A proline set into an exposed helix marks the binding site on this target, an EAL domain-containing protein from Thermomonosporaceae. A 63-residue minibinder lays its three-stranded sheet across that helix and reaches the nearby loops and the target's N-terminal segment. All structures here, and all gains and losses in binding, are computational estimates rather than measurements.

Target sequence: MTITSERTTEAVKEARDLVSPETFSTLVSFMVTRHRVTGRYAERVIEQTLIYLKAVGDNPAIRIVPDVSVDPGWHCFIEHTREYAEFCERVAGRFIHHVPVMIEDIGSGAAMARTIPALHATGYPVELEFWSTGESCCPENPGV

Starting binder: MREYRIVVFPYNGRIYAFVFEPRENRGGRFYFLRQVFELPASEEERAFRLALRYALDLIRRNQ

Structure prediction before any mutation:
């Protein structure tokens, strides 16, 4: 499912190009091992994570939230601290902190309604299946 | 029953209209994204009507 628009999209950009091929491959492999998912699913999660972080960097004045399906990719990237810090400096000029906050407008859909336009504006392909859940989309530790 | 929620959000000279579907889980009622329409900011009313039409069609199909 993609955003329905009355505009023709530009040529497709791949979010994996936001990092080196080596970094992308490392994150995907780590995701597969940590979460026992397929390589293709891991690639998609990591790409949506990169789009999210790019959007955070592009939009310092608004709070946007990761969906629960994207959050594991963000944790994987953070754990590669050198690469993560370098990426954050490049896209945001600062470290992007993972802050586990329960925001009242998550359950209503309002946080996601704020988030998706910011993602779309990056020009990278947003896969709405990764942004469609409204329940506790930013839980600190749903299993812990 | 199905009280779809429509949210209209302006961003960067565009207008986005969201259709959320209510679902129940152990945490209560949550709203899941079903569709997004993106139009020029000058067409906010049309964006809302597209979202409304979409939600009404979903209600009809679930009869």
């Amino acid at each position: 499912m993609t955003i329905t628009s009355e505009r023709t999209t530009e040529a497709v950009k791949e979010a994996r190009d936001l990092v080196s091929p080596e970094t992308f491959s490392t994150l995907v492999s780590f995701m597969v091992t940590r979460h026992r998912v397929t390589g293709r699913y891991a690639e998609r999660v990591i790409e949506q994570t990169l789009i999210y972080l790019k959007a955070v960097g592009d939009n310092p004045a608004i709070r946007i939230v990761p969906d629960v399906s994207v959050d594991p990719g963000w944790h994987c990237f953070i754990e590669h601290t050198r690469e993560y810090a370098e990426f954050c400096e490049r896209v945001a000029g600062r470290f992007i902190h993972h802050v586990p906050v329960m925001i009242e407008d998550i359950g209503s859909g309002a946080a996601m309604a704020r988030t998706i336009p910011a993602l779309h504006a990056t020009g990278y392909p947003v896969e709405l299946e990764f942004w469609s859940t409204g329940e506790s989309c930013c839980p600190e530790n749903p299993g812990v | 029953m199905r009280e779809y929620r429509i949210v209209v959000f302006p961003y960067n000279g565009r207008i986005y209209a969201f259709v959320f579907e209510p679902r129940e889980n152990r945490g209560g009622r949550f709203y899941f994204l079903r569709q997004v329409f993106e139009l020029p900011a000058s067409e906010e009313e049309r964006a809302f009507r597209l979202a409304l039409r979409y939600a009404l069609d979903l209600i009809r199909r679930n009869q």

Each mutant is made from the template, the best design so far, and compared with it. Swaps always refer to binder positions.

## Mutant 1

Y16N: keep or toss, on predicted binding? Toss; modelled binding worsens greatly. Binder Y16, on the second strand, rests against target P117, the helix proline, and H120, to which it also hydrogen-bonds. Asparagine yields no reliable pose, probably because a short amide cannot cover the surface that the ring does.

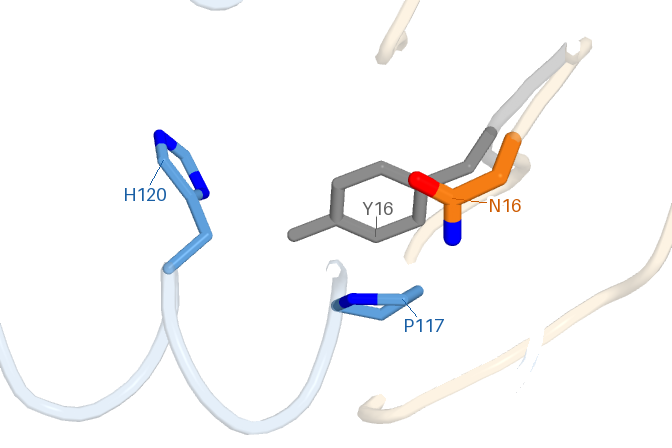
Y16N is overlaid on the template's pose by target P117 and H120, with the old side chain gray, the new one orange and target residues blue. In every panel, a dashed line is a polar contact in that particular model; the text goes by what most predictions agree on, which may be fewer bonds.

## Mutant 2

Might the Y16I variant be expected to bind more poorly? Yes, much poorer binding is expected. Isoleucine is hydrophobic, but offers neither a flat face to target P117 nor a hydroxyl to target H120. The binder cannot be placed with confidence, which suggests that nonpolar bulk alone is insufficient here.

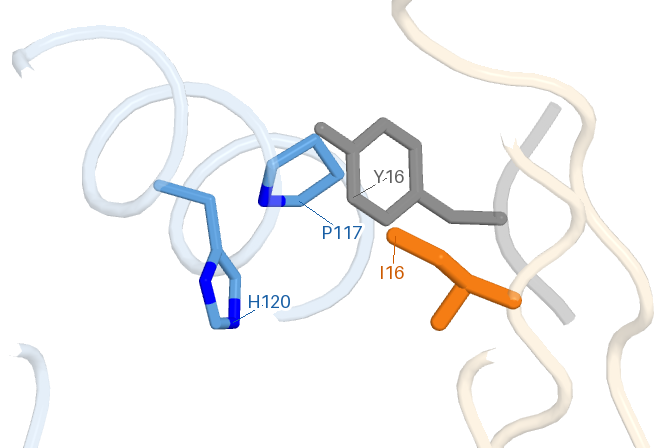
Y16I is shown with target P117 and H120.

## Mutant 3

Can you say whether V36T raises predicted binding? It doesn't; it lowers it sharply. On the third strand, binder V36 touches target I3 and pairs its backbone with target T4. Threonine has nearly the same shape, yet no dependable pose emerges. Putting a hydroxyl against a nonpolar neighbour is the likely cost.

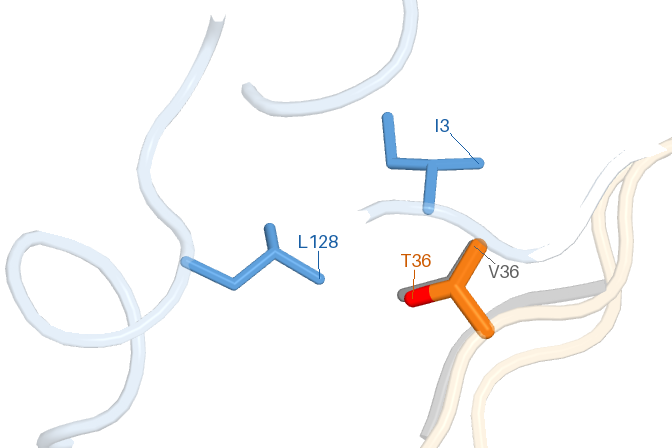
V36T is overlaid on the template's pose near target I3 and L128.

## Mutant 4

N25R: keep or toss? Keep; predicted binding improves. Binder N25, in a loop, hydrogen-bonds to target E135, and arginine turns that link into a salt bridge, a plausible source of the gain. Elsewhere, binder V36 picks up target I116, while binder V7 and F20 leave target A113. This mutant becomes the template.

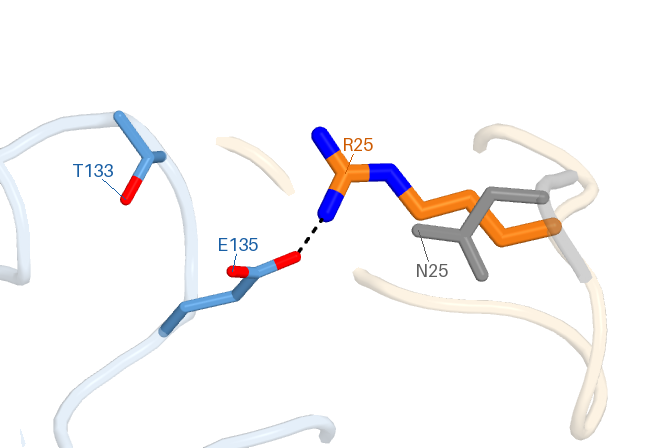
N25R is shown with target T133 and E135.

## Mutant 5

Might R29N, F30Y and Q35L together be expected to weaken binding? Yes, it should be far weaker. In the template's third strand, F30 lies against target G107, R29 only grazes that glycine, and Q35 brushes target T2 and T4. The mutant has no trustworthy pose, and these modest contacts do not reveal which swap is responsible.

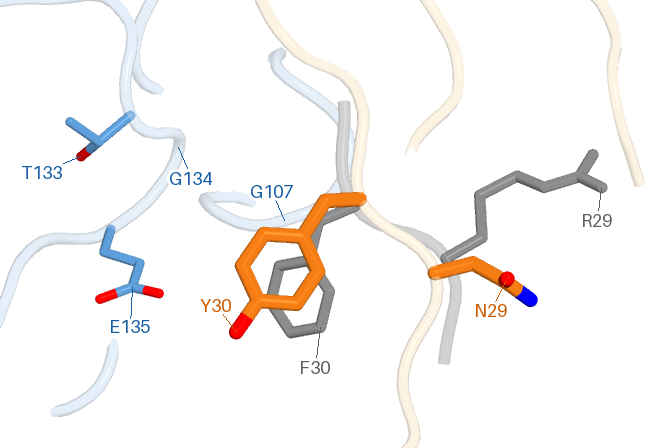
F30Y and R29N are overlaid on the template's pose near target G107, T133, G134 and E135.

## Mutant 6

Does combining R5F, L33Y and F37G raise predicted binding? It doesn't; it lowers it greatly. Binder R5 hydrogen-bonds to the backbone of target S108, binder L33 sits against target I116 and S132, and binder F37 covers target T4. The swaps remove a hydrogen-bond donor, enlarge a packed side chain and put flexible glycine in a strand. Any of these could explain why no convincing complex forms in the model.

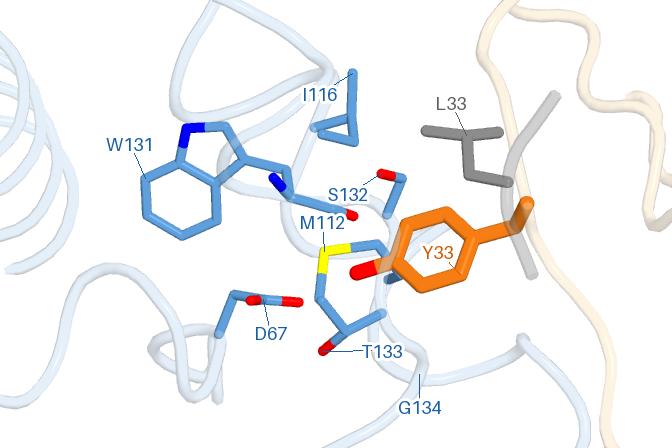
L33Y is overlaid on the template's pose near target M112, I116, W131 and S132.

## Mutant 7

Y16I with E24R and R46D: keep or toss? Toss; computed binding is far worse, and the pose is uncertain. Binder E24 has no steady partner, but binder R46, on the helix, forms a salt bridge with target E6, which aspartate would tend to repel. Y16I is already very costly alone, so the effect of the charge reversals cannot be separated out.

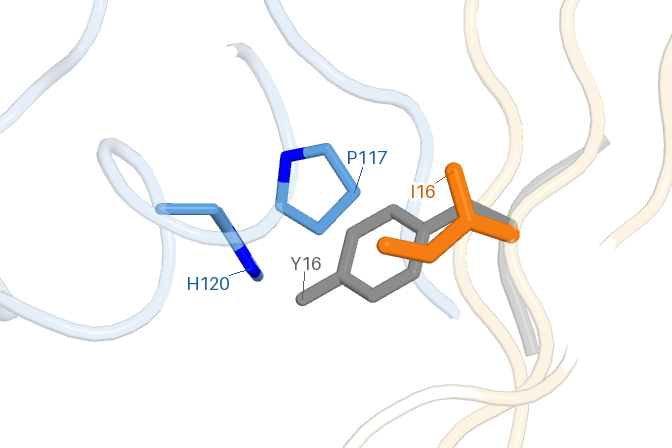
Y16I is overlaid on the template's pose by target P117 and H120.

## Mutant 8

Might a variant with Y11T, Y16L and F18L bind more poorly? Yes, much poorer binding is expected. Binder T11 keeps target P117 but loses tyrosine's hydrogen bond to target N59 and its contact with A118 and A121. Binder L16 touches target I116, P117 and H120 without the old hydrogen bond, and binder L18 keeps target I116 while giving up A113 and P117.

The pose shifts, bringing binder N12, F20 and L33 against target A121, A113 and M112, respectively. These new contacts apparently cannot replace the aromatic cover over the helix.

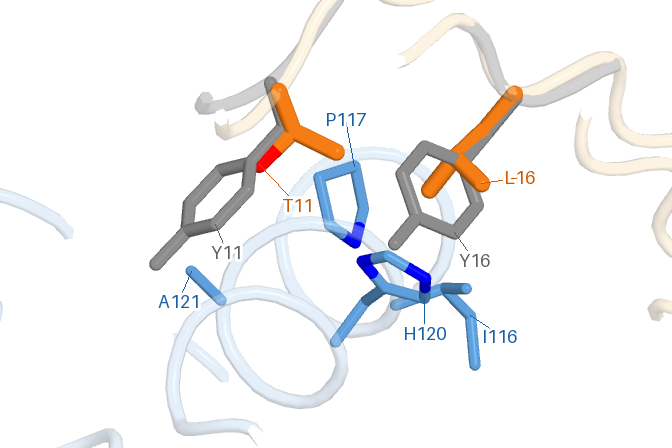
Y11T and Y16L are shown near target I116, P117, H120 and A121, with the template overlaid on the mutant's pose.

## Mutant 9

Can you say whether Y11N raises predicted binding? It doesn't; it lowers it steeply. From the first strand, binder Y11 spans target P117, A118 and A121 and hydrogen-bonds to target N59. Asparagine is probably too short to do both jobs, and the binder finds no settled placement.

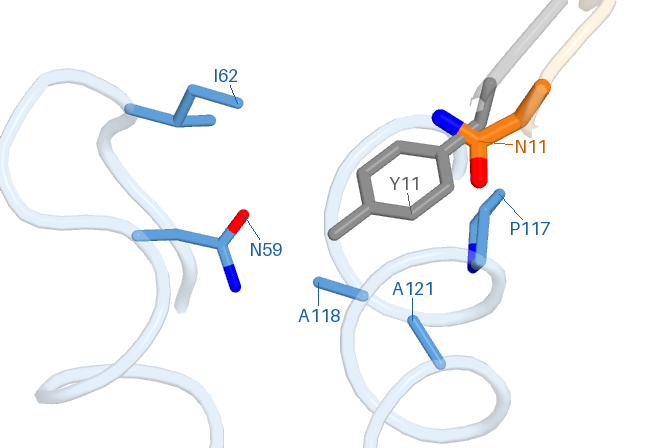
Y11N is shown with target N59, I62, P117, A118 and A121.

## Mutant 10

E38H: keep or toss? Toss; predicted binding worsens. Binder E38, on the third strand, pairs its backbone with target T4, hydrogen-bonds to target S5, leans on target H120 and forms a salt bridge with target R7. Histidine merely skims T4 and H120, and the backbone bond from binder V36 to target T4 goes too. The negative charge seems to help hold the target's N-terminal segment alongside the sheet.

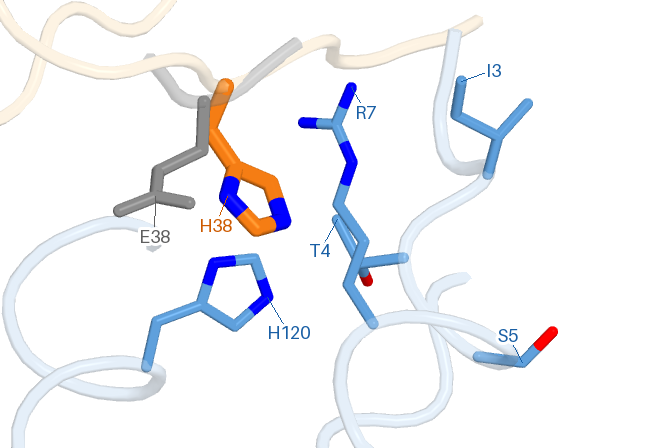
E38H is shown with target I3, T4, S5, R7 and H120.

## Mutant 11

Might the Y16T variant be expected to bind more poorly? Yes, it should bind far more poorly. Threonine retains a hydroxyl, but holds it close to the backbone and has no ring to lay over target P117 and H120. No credible pose results, suggesting that tyrosine's reach and shape matter.

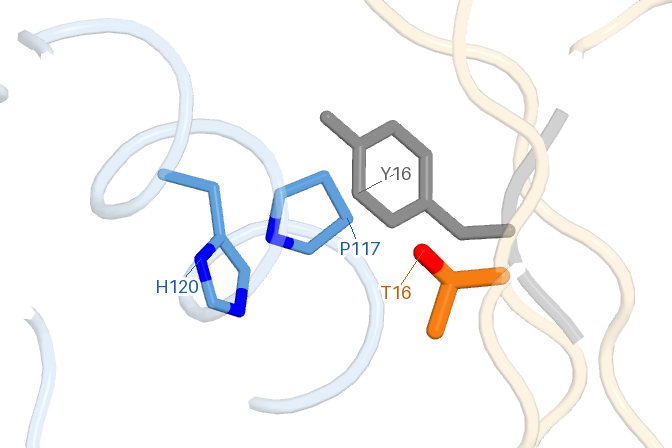
Y16T is shown with target P117 and H120.

## Mutant 12

Do Y11I, Y16T and F18W together raise predicted binding? They don't; they lower it greatly, leaving the pose unresolved. The original binder rings all meet target P117, so the swaps reshape much of the surface facing the helix. Y16T alone causes a large loss, so this mutant cannot show whether tryptophan would suit binder position 18.

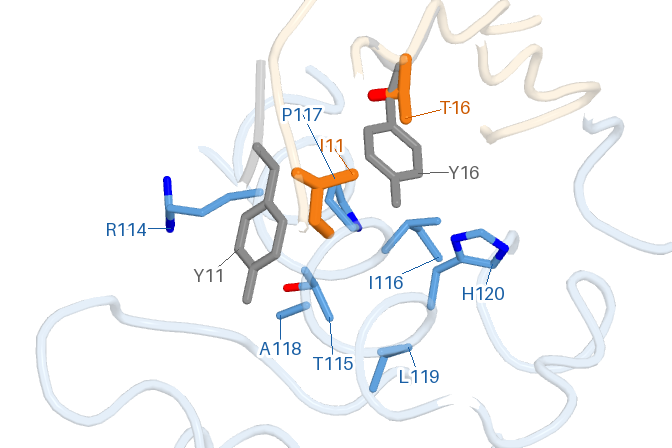
Y11I and Y16T are overlaid on the template's pose along target residues R114 to H120.

## Mutant 13

F9M: keep or toss? Keep; modelled binding improves. Binder F9, on the first strand, contacts target R114 and P117, whereas methionine settles against target A113. A flexible, unbranched chain may fit this part of the helix more comfortably than a rigid ring, though the contacts alone do not establish why. The template now carries N25R and F9M.

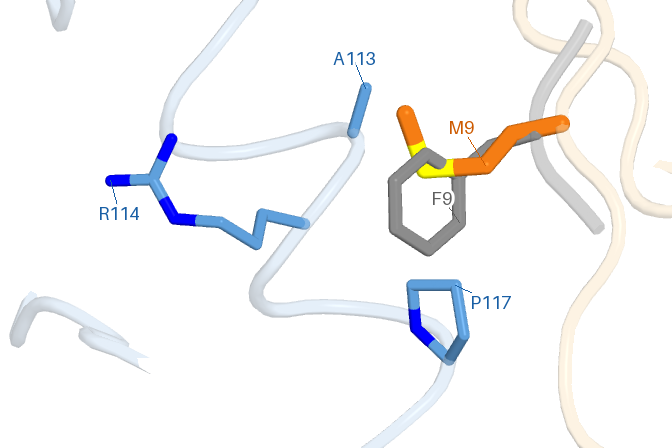
F9M is shown with target A113, R114 and P117.

## Mutant 14

Might Y16H be expected to weaken binding? Yes, a large loss is expected. In this template, binder Y16 still lies against target P117 and H120. Histidine is aromatic too, but smaller and more polar, and it gives no reliable pose. A ring alone appears insufficient.

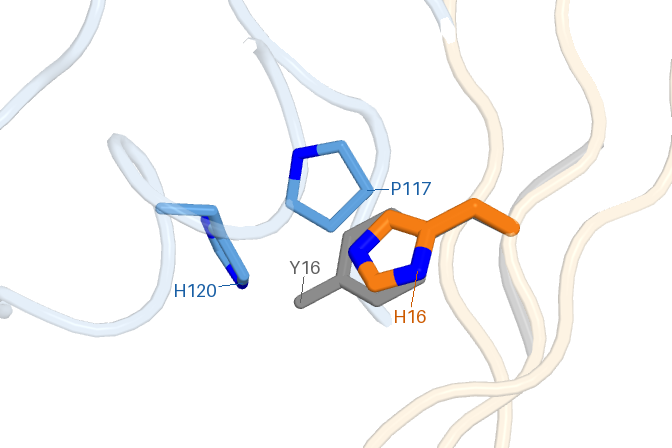
Y16H is overlaid on the template's pose by target P117 and H120.

## Mutant 15

Can you say whether Y31D, F32Y and V36T together raise predicted binding? They don't; they lower it sharply. Binder Y31 pairs its backbone with target G107 and touches target S108, while binder F32 meets target T133. Binder V36 nestles among target I3, I116 and L128. The mutant cannot be confidently positioned; V36T, harmful in an earlier template, could be enough to explain that.

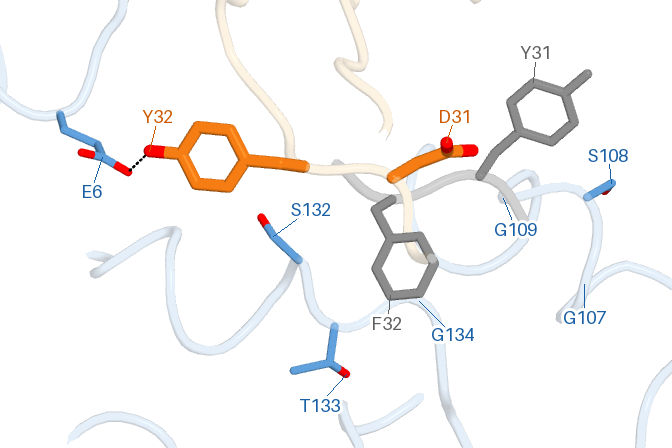
Y31D and F32Y are shown with target G107, S108, S132 and T133.

## Mutant 16

F32Q with L33I and E38D: keep or toss? Keep; predicted binding improves. Binder Q32 retains contact with target T133 and adds hydrogen bonds to the target backbone at S132 and T133. Binder I33 stays on target I116 but loses leucine's links to S132. Binder D38 preserves the contacts with target T4, S5, E6 and H120, and makes a salt bridge to target R7 that E38 lacks in this template.

Nearby, binder Y16 gains hydrogen bonds to target R7 and H120, and binder R14 gains one to the backbone of target E6. The richer polar network plausibly explains the gain, though this mutant isolates no single swap. All three enter the template.

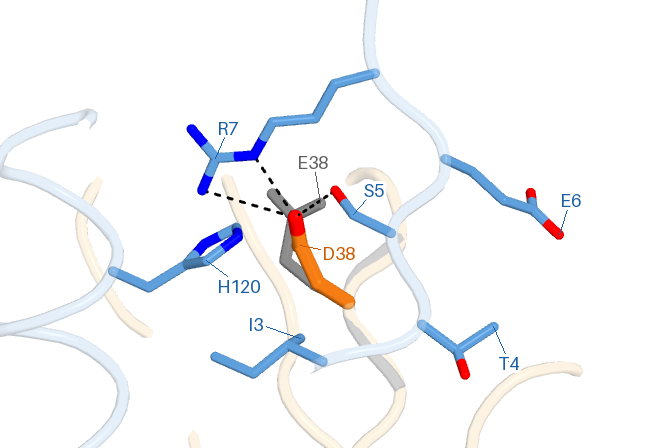
E38D is shown with target I3, T4, S5, E6, R7 and H120.

## Mutant 17

Might the M9A variant be expected to bind more poorly? Yes, much poorer binding is expected. Alanine hardly reaches target A113, where methionine rests, and binder Q32 loses its hydrogen bond to the backbone of target S132. Methionine's advantage over phenylalanine is therefore unlikely to be just smaller size: the space probably still needs filling.

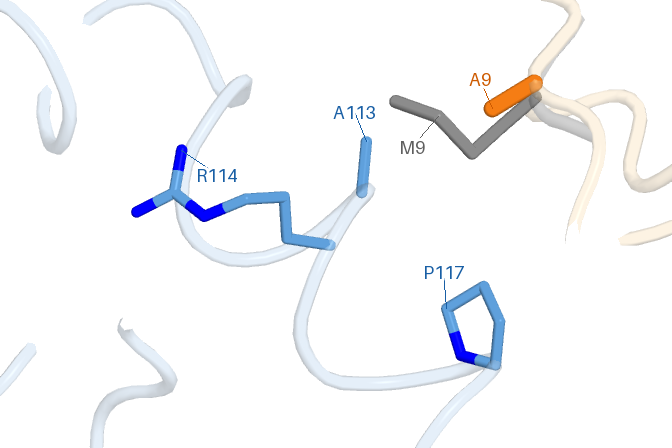
M9A is shown with target A113, R114 and P117.

## Mutant 18

Does D38E raise predicted binding? It doesn't; it lowers it greatly. Glutamate keeps the charge but loses aspartate's links to target T4, S5, E6 and R7, and only brushes target H120. The hydrogen bonds from binder R14 to target E6 and from binder Y16 to target R7 also vanish. This reversal isolates aspartate's value in the present template. Glutamate makes many of those contacts in earlier ones, so the cost of its extra methylene may depend on the surrounding residues.

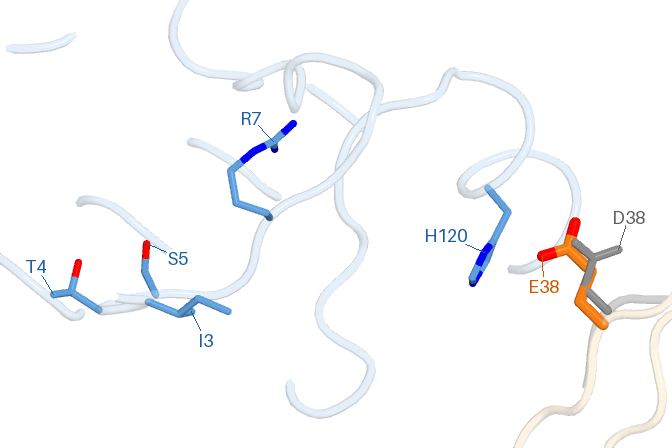
D38E is shown with target I3, T4, S5, R7 and H120.

## What the target wants

The best design overall carries F9M, N25R, F32Q, L33I and E38D. It is predicted to bind far better than the starting binder, with a confidently modelled interface.

Final binder: MREYRIVVMPYNGRIYAFVFEPRERRGGRFYQIRQVFDLPASEEERAFRLALRYALDLIRRNQ

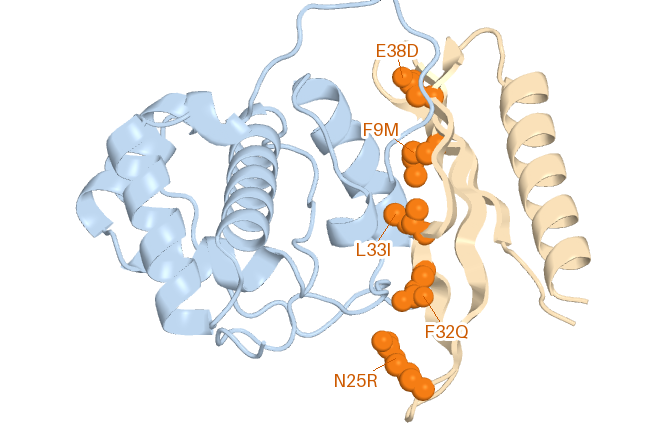
The final complex shows the target in pale blue and the binder in pale orange, with side chains that differ from the start as orange spheres.

The predictions favor aromatic cover around target P117, supplied by binder Y11, Y16 and F18. The tyrosines combine broad packing with hydrogen bonds, and every replacement tried fares much worse; F18 is less certain, as it is never changed alone. At binder position 9, methionine against target A113 is preferred to both phenylalanine and alanine.

Along the target's N-terminal segment, the models favor backbone pairing with the binder's third strand, supported by nonpolar V36 and short, acidic D38. Toward the target loop from S132 to E135, they favor arginine at binder position 25, which in the final model hydrogen-bonds to the backbone of target G134 instead of bridging to E135. Polar Q32 and nonpolar I33 also appear to suit the binder, though their support comes only from a combined change.

The predictions argue against shrinking binder Y11 or Y16, cutting M9 down to alanine, making V36 polar, or giving position 38 a longer or non-acidic side chain.